# Antibody recognition of a loop tyrosine in a VOC domain-containing protein

A tyrosine in a loop of the target, a VOC domain-containing protein, sits where the heavy and light chains of an antibody Fv meet. Because all structures and outcomes here are computed rather than measured, every effect on binding should be read as a prediction.

Target sequence: MFDHLGFGVTNLAESKAFFLNALRPLGVSVAMESPYGVGLGRGGKPSMWLHETTEVPARLHIAIAADTRAEVDAFYSAALAAGGRDNGAPGLRPHYHPNYYAAFVIGPDGHNIEAVCHKAAQDVLAGQPK

Starting design: VH: EVQLVESGGGLVQPGGSLRLSCAASGYTFTTGLMNWVRQAPGKGLEWVGWISPSTGKTTYAADFKRRFTFSLDTSKSTAYLQMNSLRAEDTAVYYCAKITFFLPDKPEPSFVWGQGTLVTVSS VL: DIQMTQSPSSLSASVGDRVTITCSASQDVKLWLNWYQQKPGKAPKVLIYFASSLLSGVPSRFSGSGSGTDFTLTISSLQPEDFATYYCQQLLSDPGTFGQGTKVEIK

The two are predicted to dock like this:
Amino acid sequence: MFDHLGFGVTNLAESKAFFLNALRPLGVSVAMESPYGVGLGRGGKPSMWLHETTEVPARLHIAIAADTRAEVDAFYSAALAAGGRDNGAPGLRPHYHPNYYAAFVIGPDGHNIEAVCHKAAQDVLAGQPK
Amino acid sequence: EVQLVESGGGLVQPGGSLRLSCAASGYTFTTGLMNWVRQAPGKGLEWVGWISPSTGKTTYAADFKRRFTFSLDTSKSTAYLQMNSLRAEDTAVYYCAKITFFLPDKPEPSFVWGQGTLVTVSS
Amino acid sequence: DIQMTQSPSSLSASVGDRVTITCSASQDVKLWLNWYQQKPGKAPKVLIYFASSLLSGVPSRFSGSGSGTDFTLTISSLQPEDFATYYCQQLLSDPGTFGQGTKVEIK
């Protein structure tokens, strides 16, 4: 649906470091980078553009799709390690729908960054609770 | 209209100092990078460096790093280039250029150049 | 540092000619390349940004192409006002180096 989104950040180097480390478990890498801006995405396609400005947007809520619940867990751990602030540990949010599995971390400039998996739990290791 | 005007150029002796100003009209320093570029008489364009209006971060070409310092006065929408230990080879027209690739309210980048100020370093 | 090499250093052409100027980078600069026109005594003016995007207000006879290391500025039908020196600049990484320039003279 979105081809890309772009937004301003107060410190480009700081935000690049956070987003790259936090989103790496979701297959995100640097697609394009210069002193003037950073494009992050999957498979070399720049889908998220960051640029440096004093006029940042109001706090955003951005959710990145994950293919598995394990990716959501890995996102949360990586985002906290990258200096993010906890805003919701990985888990089901049945109020949205029965398979909504997500984690939330506050990133630079106060943005609420989410990874979400919509797929049913297909299988876990035998004998482990979900 | 958005404009940049350099000033402060002139004649200075080798070893001397000079401060150039780059005054912006029609907007504030919020987005993009303020670049400094120079052009010696009859020569090509040479990148000197830039300063970020957002963080104050500076980056310089290696030859200038110890002698040139950028600063900003955001309340006056003015960028400064302090030049110390000037040499004859620093004789050039100095341009400031605001380079902005990503604007939230425009469909294309903004590239604004001043008309330049001449610095002559000579005995 | 990324070196930018322009070719030719100068050229002469007649009004109506198709003119091509090349710019070669010593390293991959992706699409982060601007083309400038500079007339004597004037500041440089951006013609093309991001390798191939024509800036608003620039005549459509100007076009840019290429990516990575090899870039071309084309003037499809040279006009008398196109007498100038043309520069490329890579903006991928600091220092944001310029090519040495190409002087275009009208016969």

Numbering is sequential along each chain, not by an antibody scheme. The tyrosine, target Y36, forms a hydrogen bond with heavy-chain N35 and is surrounded by heavy-chain L33, I99, F101 and F102 and light-chain W32 and L91. Light-chain loops also cover target M32 and S34, while CDR-H1 and CDR-H2 meet target E52 to E55. Each candidate is made from, and compared with, the best design so far.

## The aromatic rings around Y36

The first candidate combines heavy-chain T31S + F101R + K106F with light-chain W32F. Originally, heavy-chain T31 hydrogen-bonds to target T53, F101 rests on target Y36 and K106 has no steady partner, while light-chain W32 covers target M32, S34 and Y36. The calculation strongly disfavors the combination, and the starting design stays. No reliable placement emerges, plausibly because two neighbors of the tyrosine change together, one becoming charged and the other smaller.

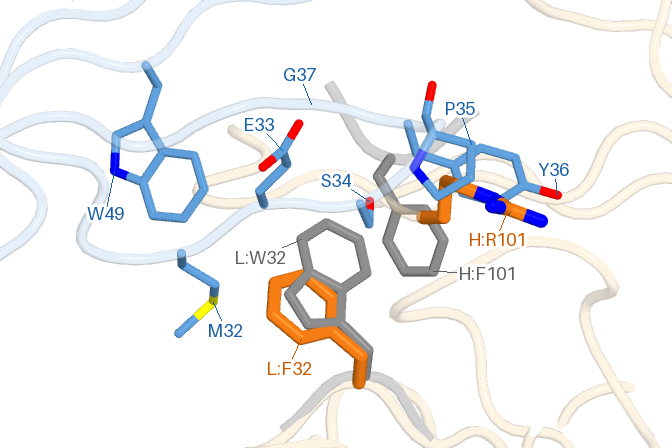
Light-chain W32F and heavy-chain F101R are overlaid on the earlier pose, with old side chains gray, new ones orange, and target M32 to G37 and W49 blue. Each close-up shows one of several predicted models, with close polar atoms joined by dashes; some don't hold up in repeat predictions, and the text doesn't count them.

Heavy-chain T30K + F102S replaces a threonine that touches target E55 and bonds backbone to backbone with T54, and a phenylalanine lying against target Y36, G37, W49 and H51. The modelled interaction gets much weaker. The pose is uncertain, but serine probably cannot cover this largely aromatic patch; the lysine may also contribute.

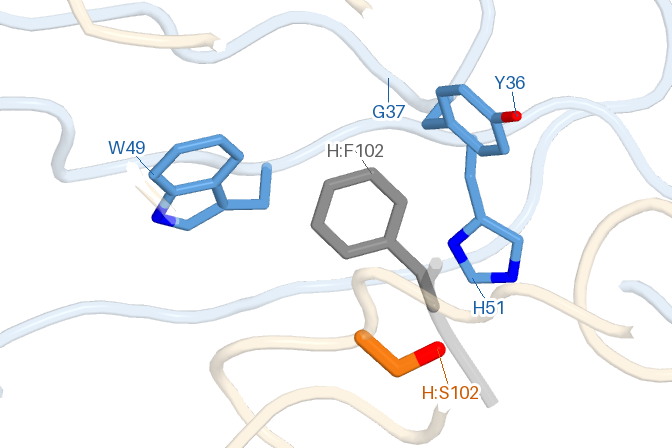
Heavy-chain F102S is shown with target Y36, G37, W49 and H51.

## The flanks at E52 to E55 and M32

Heavy-chain T31S + light-chain L92S shortens the threonine bonded to target T53 and replaces a leucine that grazes target E33, S34 and P35. This pair is predicted to boost binding greatly and becomes the best design so far. Heavy-chain S31 touches target T53 without the hydrogen bond, and light-chain S92 remains peripheral. Light-chain W32 trades its contact with target M32 for a hydrogen bond to the target E33 backbone. Smaller side chains may let the tryptophan settle differently, though neither mutation can be credited alone.

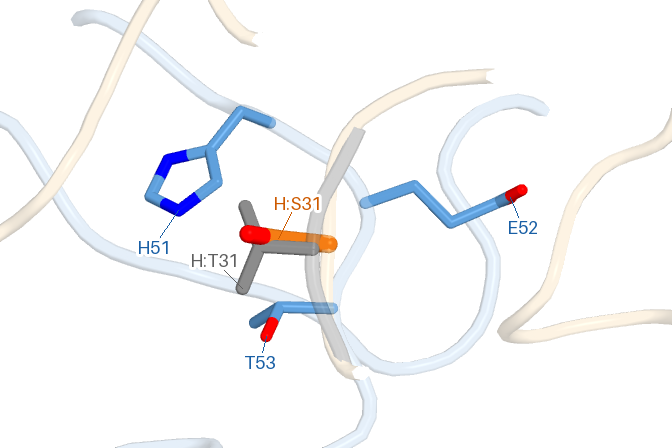
Heavy-chain T31S appears beside target H51, E52 and T53.

The next candidate joins heavy-chain S54Y to light-chain L91M + S92R + D94V. Heavy-chain S54 bonds to the target T10 backbone and touches target E52 and T53; light-chain L91 contacts target Y36, while S92 and D94 skim the region of target P35. Predicted binding falls sharply, so the mutations are dropped. The model finds no dependable arrangement, and crowding by the larger tyrosine or arginine is one possible cause.

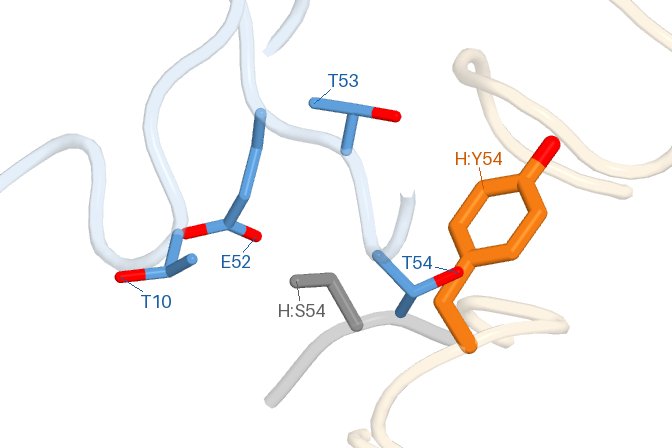
Heavy-chain S54Y is drawn with target T10, E52, T53 and T54.

Heavy-chain S31G + S52T and light-chain F50H alter both flanks. The first serine touches target T53, the second hydrogen-bonds to target E52, and the phenylalanine leans on target M32 and W49. This set is heavily disfavored by the calculation. Its contacts cannot be assigned, although a polar histidine would be expected to suit methionine and tryptophan less well than phenylalanine does.

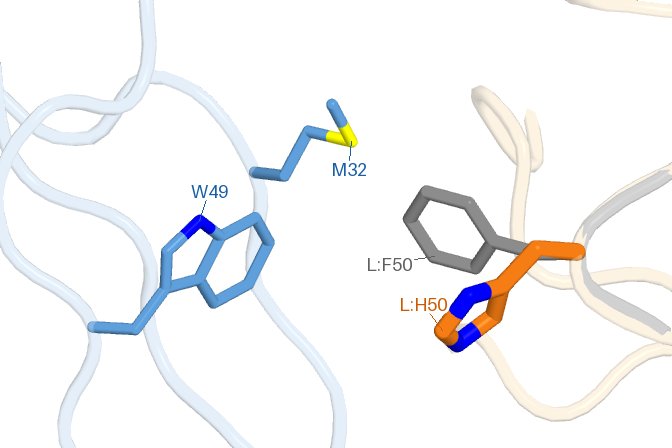
Light-chain F50H is overlaid on the earlier pose near target M32 and W49.

Heavy-chain S52N + P53L + S54A remodels CDR-H2 and comes with light-chain K30S. The serines bond to target E52 and the T10 backbone respectively, the proline brushes target T54, and the lysine lies along target M32. The calculation favors this candidate, and all four mutations are carried forward. Heavy-chain N52 keeps the bond to target E52, L53 has no stable contact, and A54 retains only target T53. Light-chain S30 scarcely reaches target M32, but light-chain W32 regains it. The bond to target T10 thus appears dispensable, perhaps offset by better nonpolar packing.

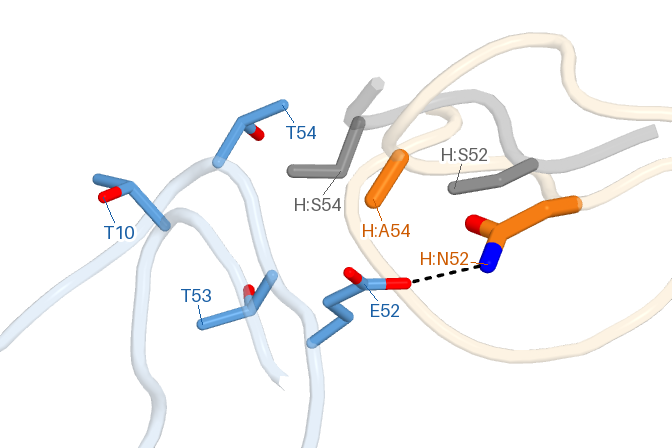
Heavy-chain S52N + S54A is shown with target T10, E52, T53 and T54.

## The base of CDR-H3 and its neighbors

In heavy-chain I99V + T100V + K106S, only the isoleucine starts with a steady partner, target Y36. Predicted binding is essentially unchanged, and the best design so far stands. Heavy-chain V99 still reaches the tyrosine and the other two positions stay disengaged, suggesting that a shorter branched side chain suffices.

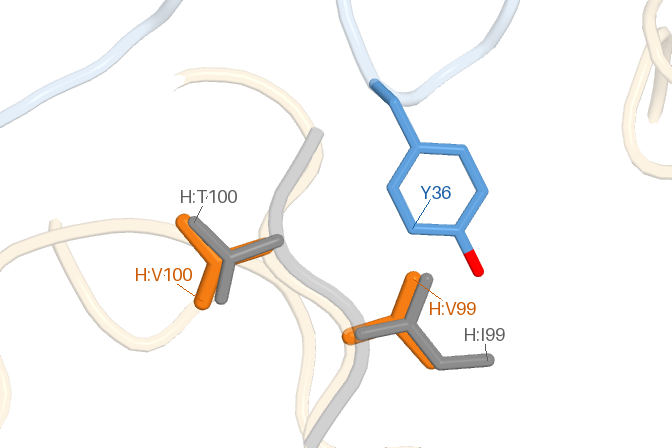
Heavy-chain I99V + T100V appears with target Y36.

Heavy-chain T30I + L33V is next combined with light-chain L31F. The threonine bonds through its backbone to target T53 and T54 and touches E55; the heavy-chain leucine spans target P35 and Y36, and the light-chain leucine meets target M32. The modelled interaction becomes far weaker. Heavy-chain I30 holds target T54 and E55 but loses T53, heavy-chain V33 loses target P35, and light-chain F31 stays on target M32. Although light-chain D94 picks up target P35, heavy-chain F102 separates from target Y36 and G37. A shift that loosens the aromatic center may explain the loss.

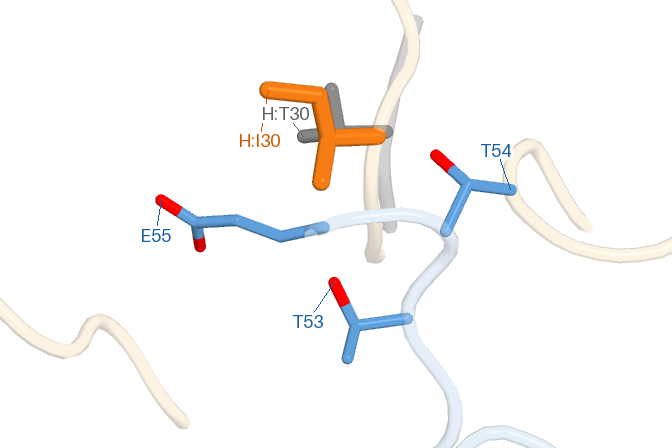
Heavy-chain T30I is drawn beside target T53, T54 and E55.

Heavy-chain I99V + T100V then returns alone, changing the isoleucine against target Y36 and its noncontacting neighbor. The calculation is about neutral, and the pair is not adopted. Valine again preserves the tyrosine contact, and the similar result implies that heavy-chain K106S matters little.

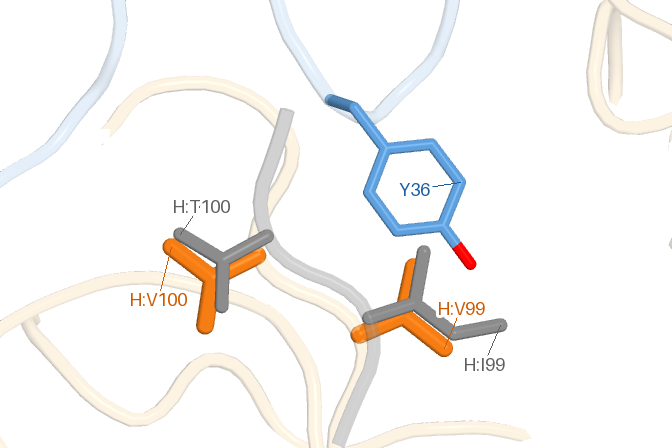
Target Y36 is shown alongside heavy-chain I99V + T100V.

Another candidate carries heavy-chain G32N + N52Y + F101V and light-chain W32I. The glycine lies marginally against target E52, the asparagine bonds to it, and the phenylalanine meets target Y36. The tryptophan by now covers target M32, E33, S34, Y36 and W49. These mutations are predicted to diminish binding severely. No trustworthy pose results; the likely costs include two lost rings beside the tyrosine and an isoleucine side chain unable to hydrogen-bond to the target E33 backbone.

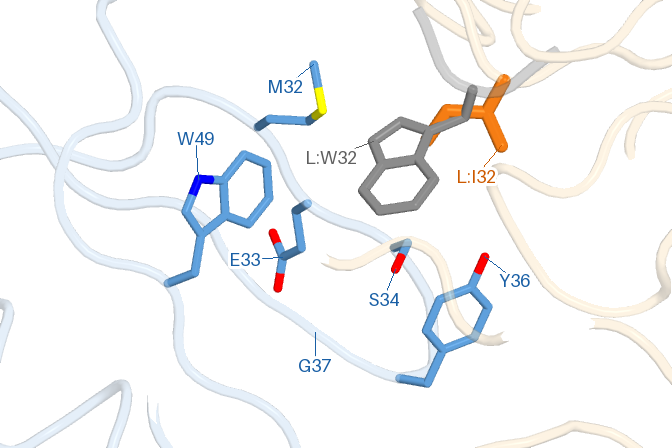
Light-chain W32I appears among target M32, E33, S34, Y36, G37 and W49.

Heavy-chain L33G + F102W with light-chain W32L + F50Y changes three residues touching target Y36, plus the light-chain phenylalanine on target M32 and W49. The calculation disfavors the result by a wide margin. The binding geometry is unresolved. Glycine and leucine may leave gaps around the tyrosine, while tryptophan may be too large for the patch at target G37, W49 and H51.

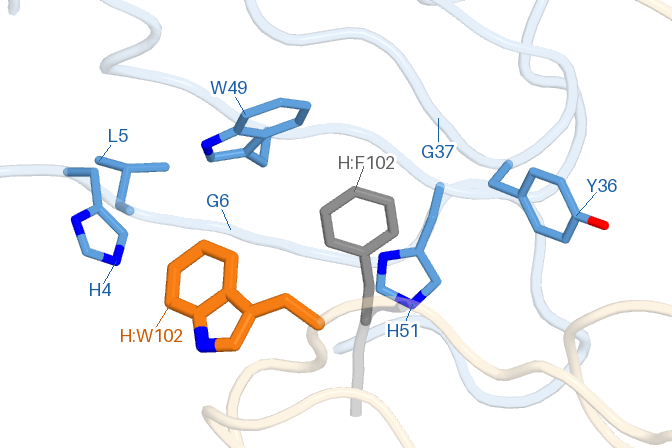
Heavy-chain F102W is overlaid on the earlier pose with target H4 to G6, Y36, G37, W49 and H51.

Heavy-chain I99V + T100V now comes with light-chain P95K, in CDR-L3. The isoleucine touches target Y36, whereas neither the threonine nor the proline steadily contacts the target. The modelled interaction gets stronger, making this the best design so far. Heavy-chain V99 keeps the tyrosine contact, and the other two gain none. Since the valine pair alone is neutral, the gain points to light-chain P95K, at least in this background. The contacts do not explain it, though removing proline might relax the loop.

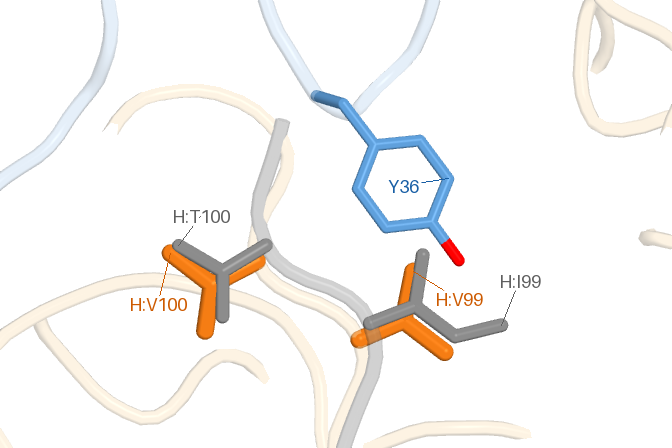
Heavy-chain I99V + T100V is drawn next to target Y36.

## CDR-H1 and the light-chain rim

Heavy-chain F29T + S31Y is paired with light-chain S30D. Heavy-chain S31 rests against target T53, while heavy-chain F29 and light-chain S30 only graze target T54 and M32 respectively. A large drop in predicted binding follows. With no credible pose, the cause is conjectural: tyrosine may crowd target T53, or losing phenylalanine may deprive CDR-H1 of internal support.

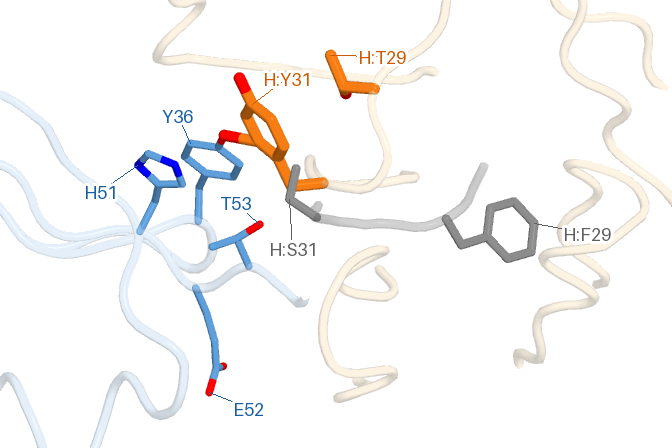
Heavy-chain F29T + S31Y is shown with target Y36, H51, E52 and T53.

Heavy-chain S31T + G32S and light-chain S30G + S92Y restore the original threonine beside target T53 and alter three marginal contacts, at target E52, M32 and E33 to P35 respectively. The candidate is strongly disfavored by the calculation. Heavy-chain T31 still touches target T53, heavy-chain S32 and light-chain G30 lack steady partners, and light-chain Y92 stays at the fringe. Such small contact changes do not account for so large an effect.

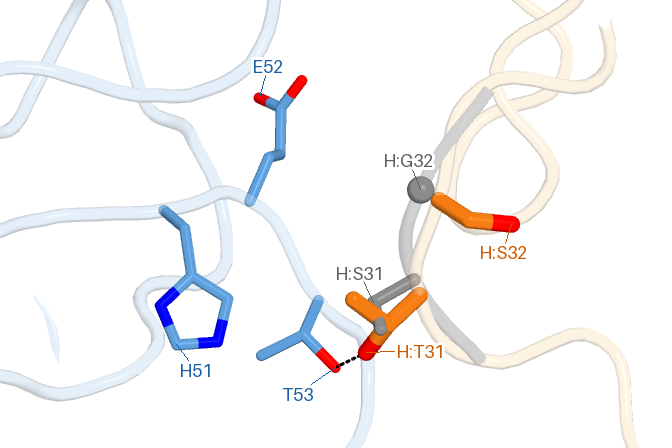
Heavy-chain S31T + G32S appears near target H51, E52 and T53.

Heavy-chain G32V + light-chain L91K replaces the glycine just reaching target E52 and a leucine against target Y36. Modelled binding weakens greatly. The complex has no well-defined arrangement; burying a charge beside the tyrosine and forcing a branched residue into a glycine position could each be costly.

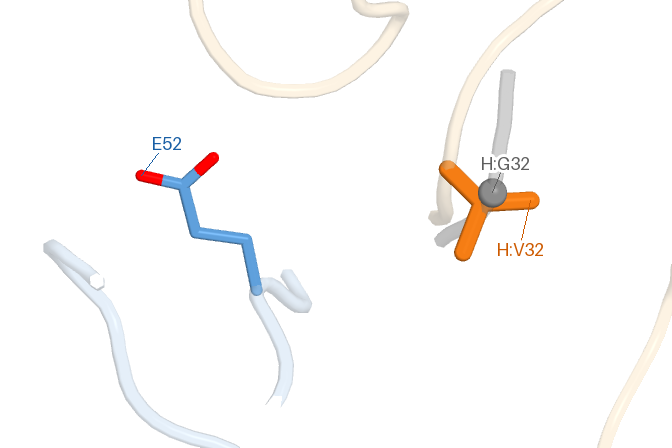
Heavy-chain G32V is overlaid on the earlier pose beside target E52.

Heavy-chain G32A accompanies light-chain S30D + L31I + S93G. The leucine sits against target M32, while the glycine and the two serines lightly brush target E52, M32 and P35 respectively. Together they are predicted to diminish binding sharply, and none is kept. New contacts cannot be read reliably. Every replacement of heavy-chain G32 occurs in a disfavored candidate, which suggests that the loop needs glycine, although none is tested alone.

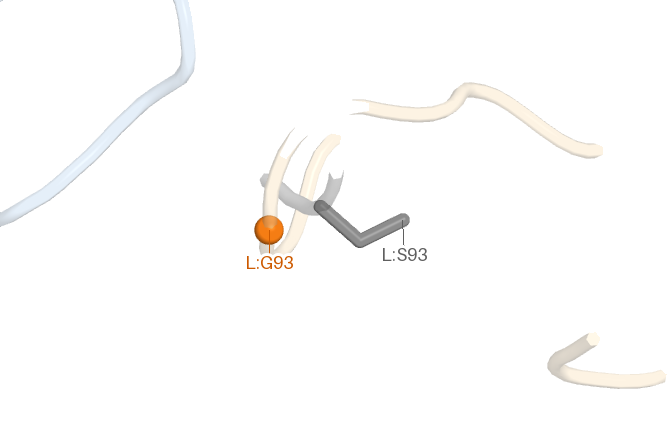
Light-chain S93G is shown with no target residue near enough to draw.

## The assembled interface

The best design overall carries heavy-chain T31S + S52N + P53L + S54A + I99V + T100V and light-chain K30S + L92S + P95K. The calculation strongly favors it over the start and models its interface with confidence.

Final design: VH: EVQLVESGGGLVQPGGSLRLSCAASGYTFTSGLMNWVRQAPGKGLEWVGWINLATGKTTYAADFKRRFTFSLDTSKSTAYLQMNSLRAEDTAVYYCAKVVFFLPDKPEPSFVWGQGTLVTVSS VL: DIQMTQSPSSLSASVGDRVTITCSASQDVSLWLNWYQQKPGKAPKVLIYFASSLLSGVPSRFSGSGSGTDFTLTISSLQPEDFATYYCQQLSSDKGTFGQGTKVEIK

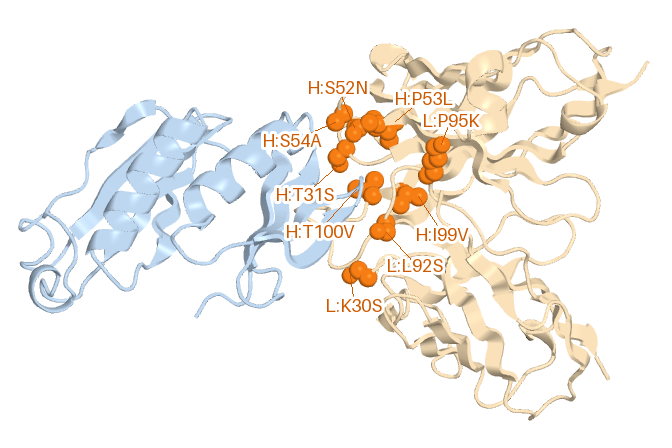
The whole final complex shows the target in pale blue, the binder in pale orange and the side chains that differ from the start as orange spheres.

The predictions favor a nonpolar enclosure for target Y36, built from aromatic heavy-chain F101 and F102 and light-chain W32, and aliphatic heavy-chain L33 and light-chain L91. Heavy-chain position 99 accepts isoleucine or valine, and heavy-chain N35 supplies a hydrogen bond. On one flank, light-chain W32 bonds to the target E33 backbone and joins light-chain L31 and F50 over target M32, with heavy-chain W50 covering nearby target P35.

On the other flank, the favored design meets target E52 with heavy-chain N52, holds target T53 and T54 through the backbone of heavy-chain T30, and keeps heavy-chain positions 31, 32 and 54 small, as serine, glycine and alanine. It also has serine at light-chain position 92 and lysine at light-chain position 95.

The predictions argue against shrinking or charging the aromatic residues around target Y36, adding bulk beside target E52 and T53, and replacing heavy-chain G32. Because these mutations always come in combinations, each warning is an inference from the overall pattern.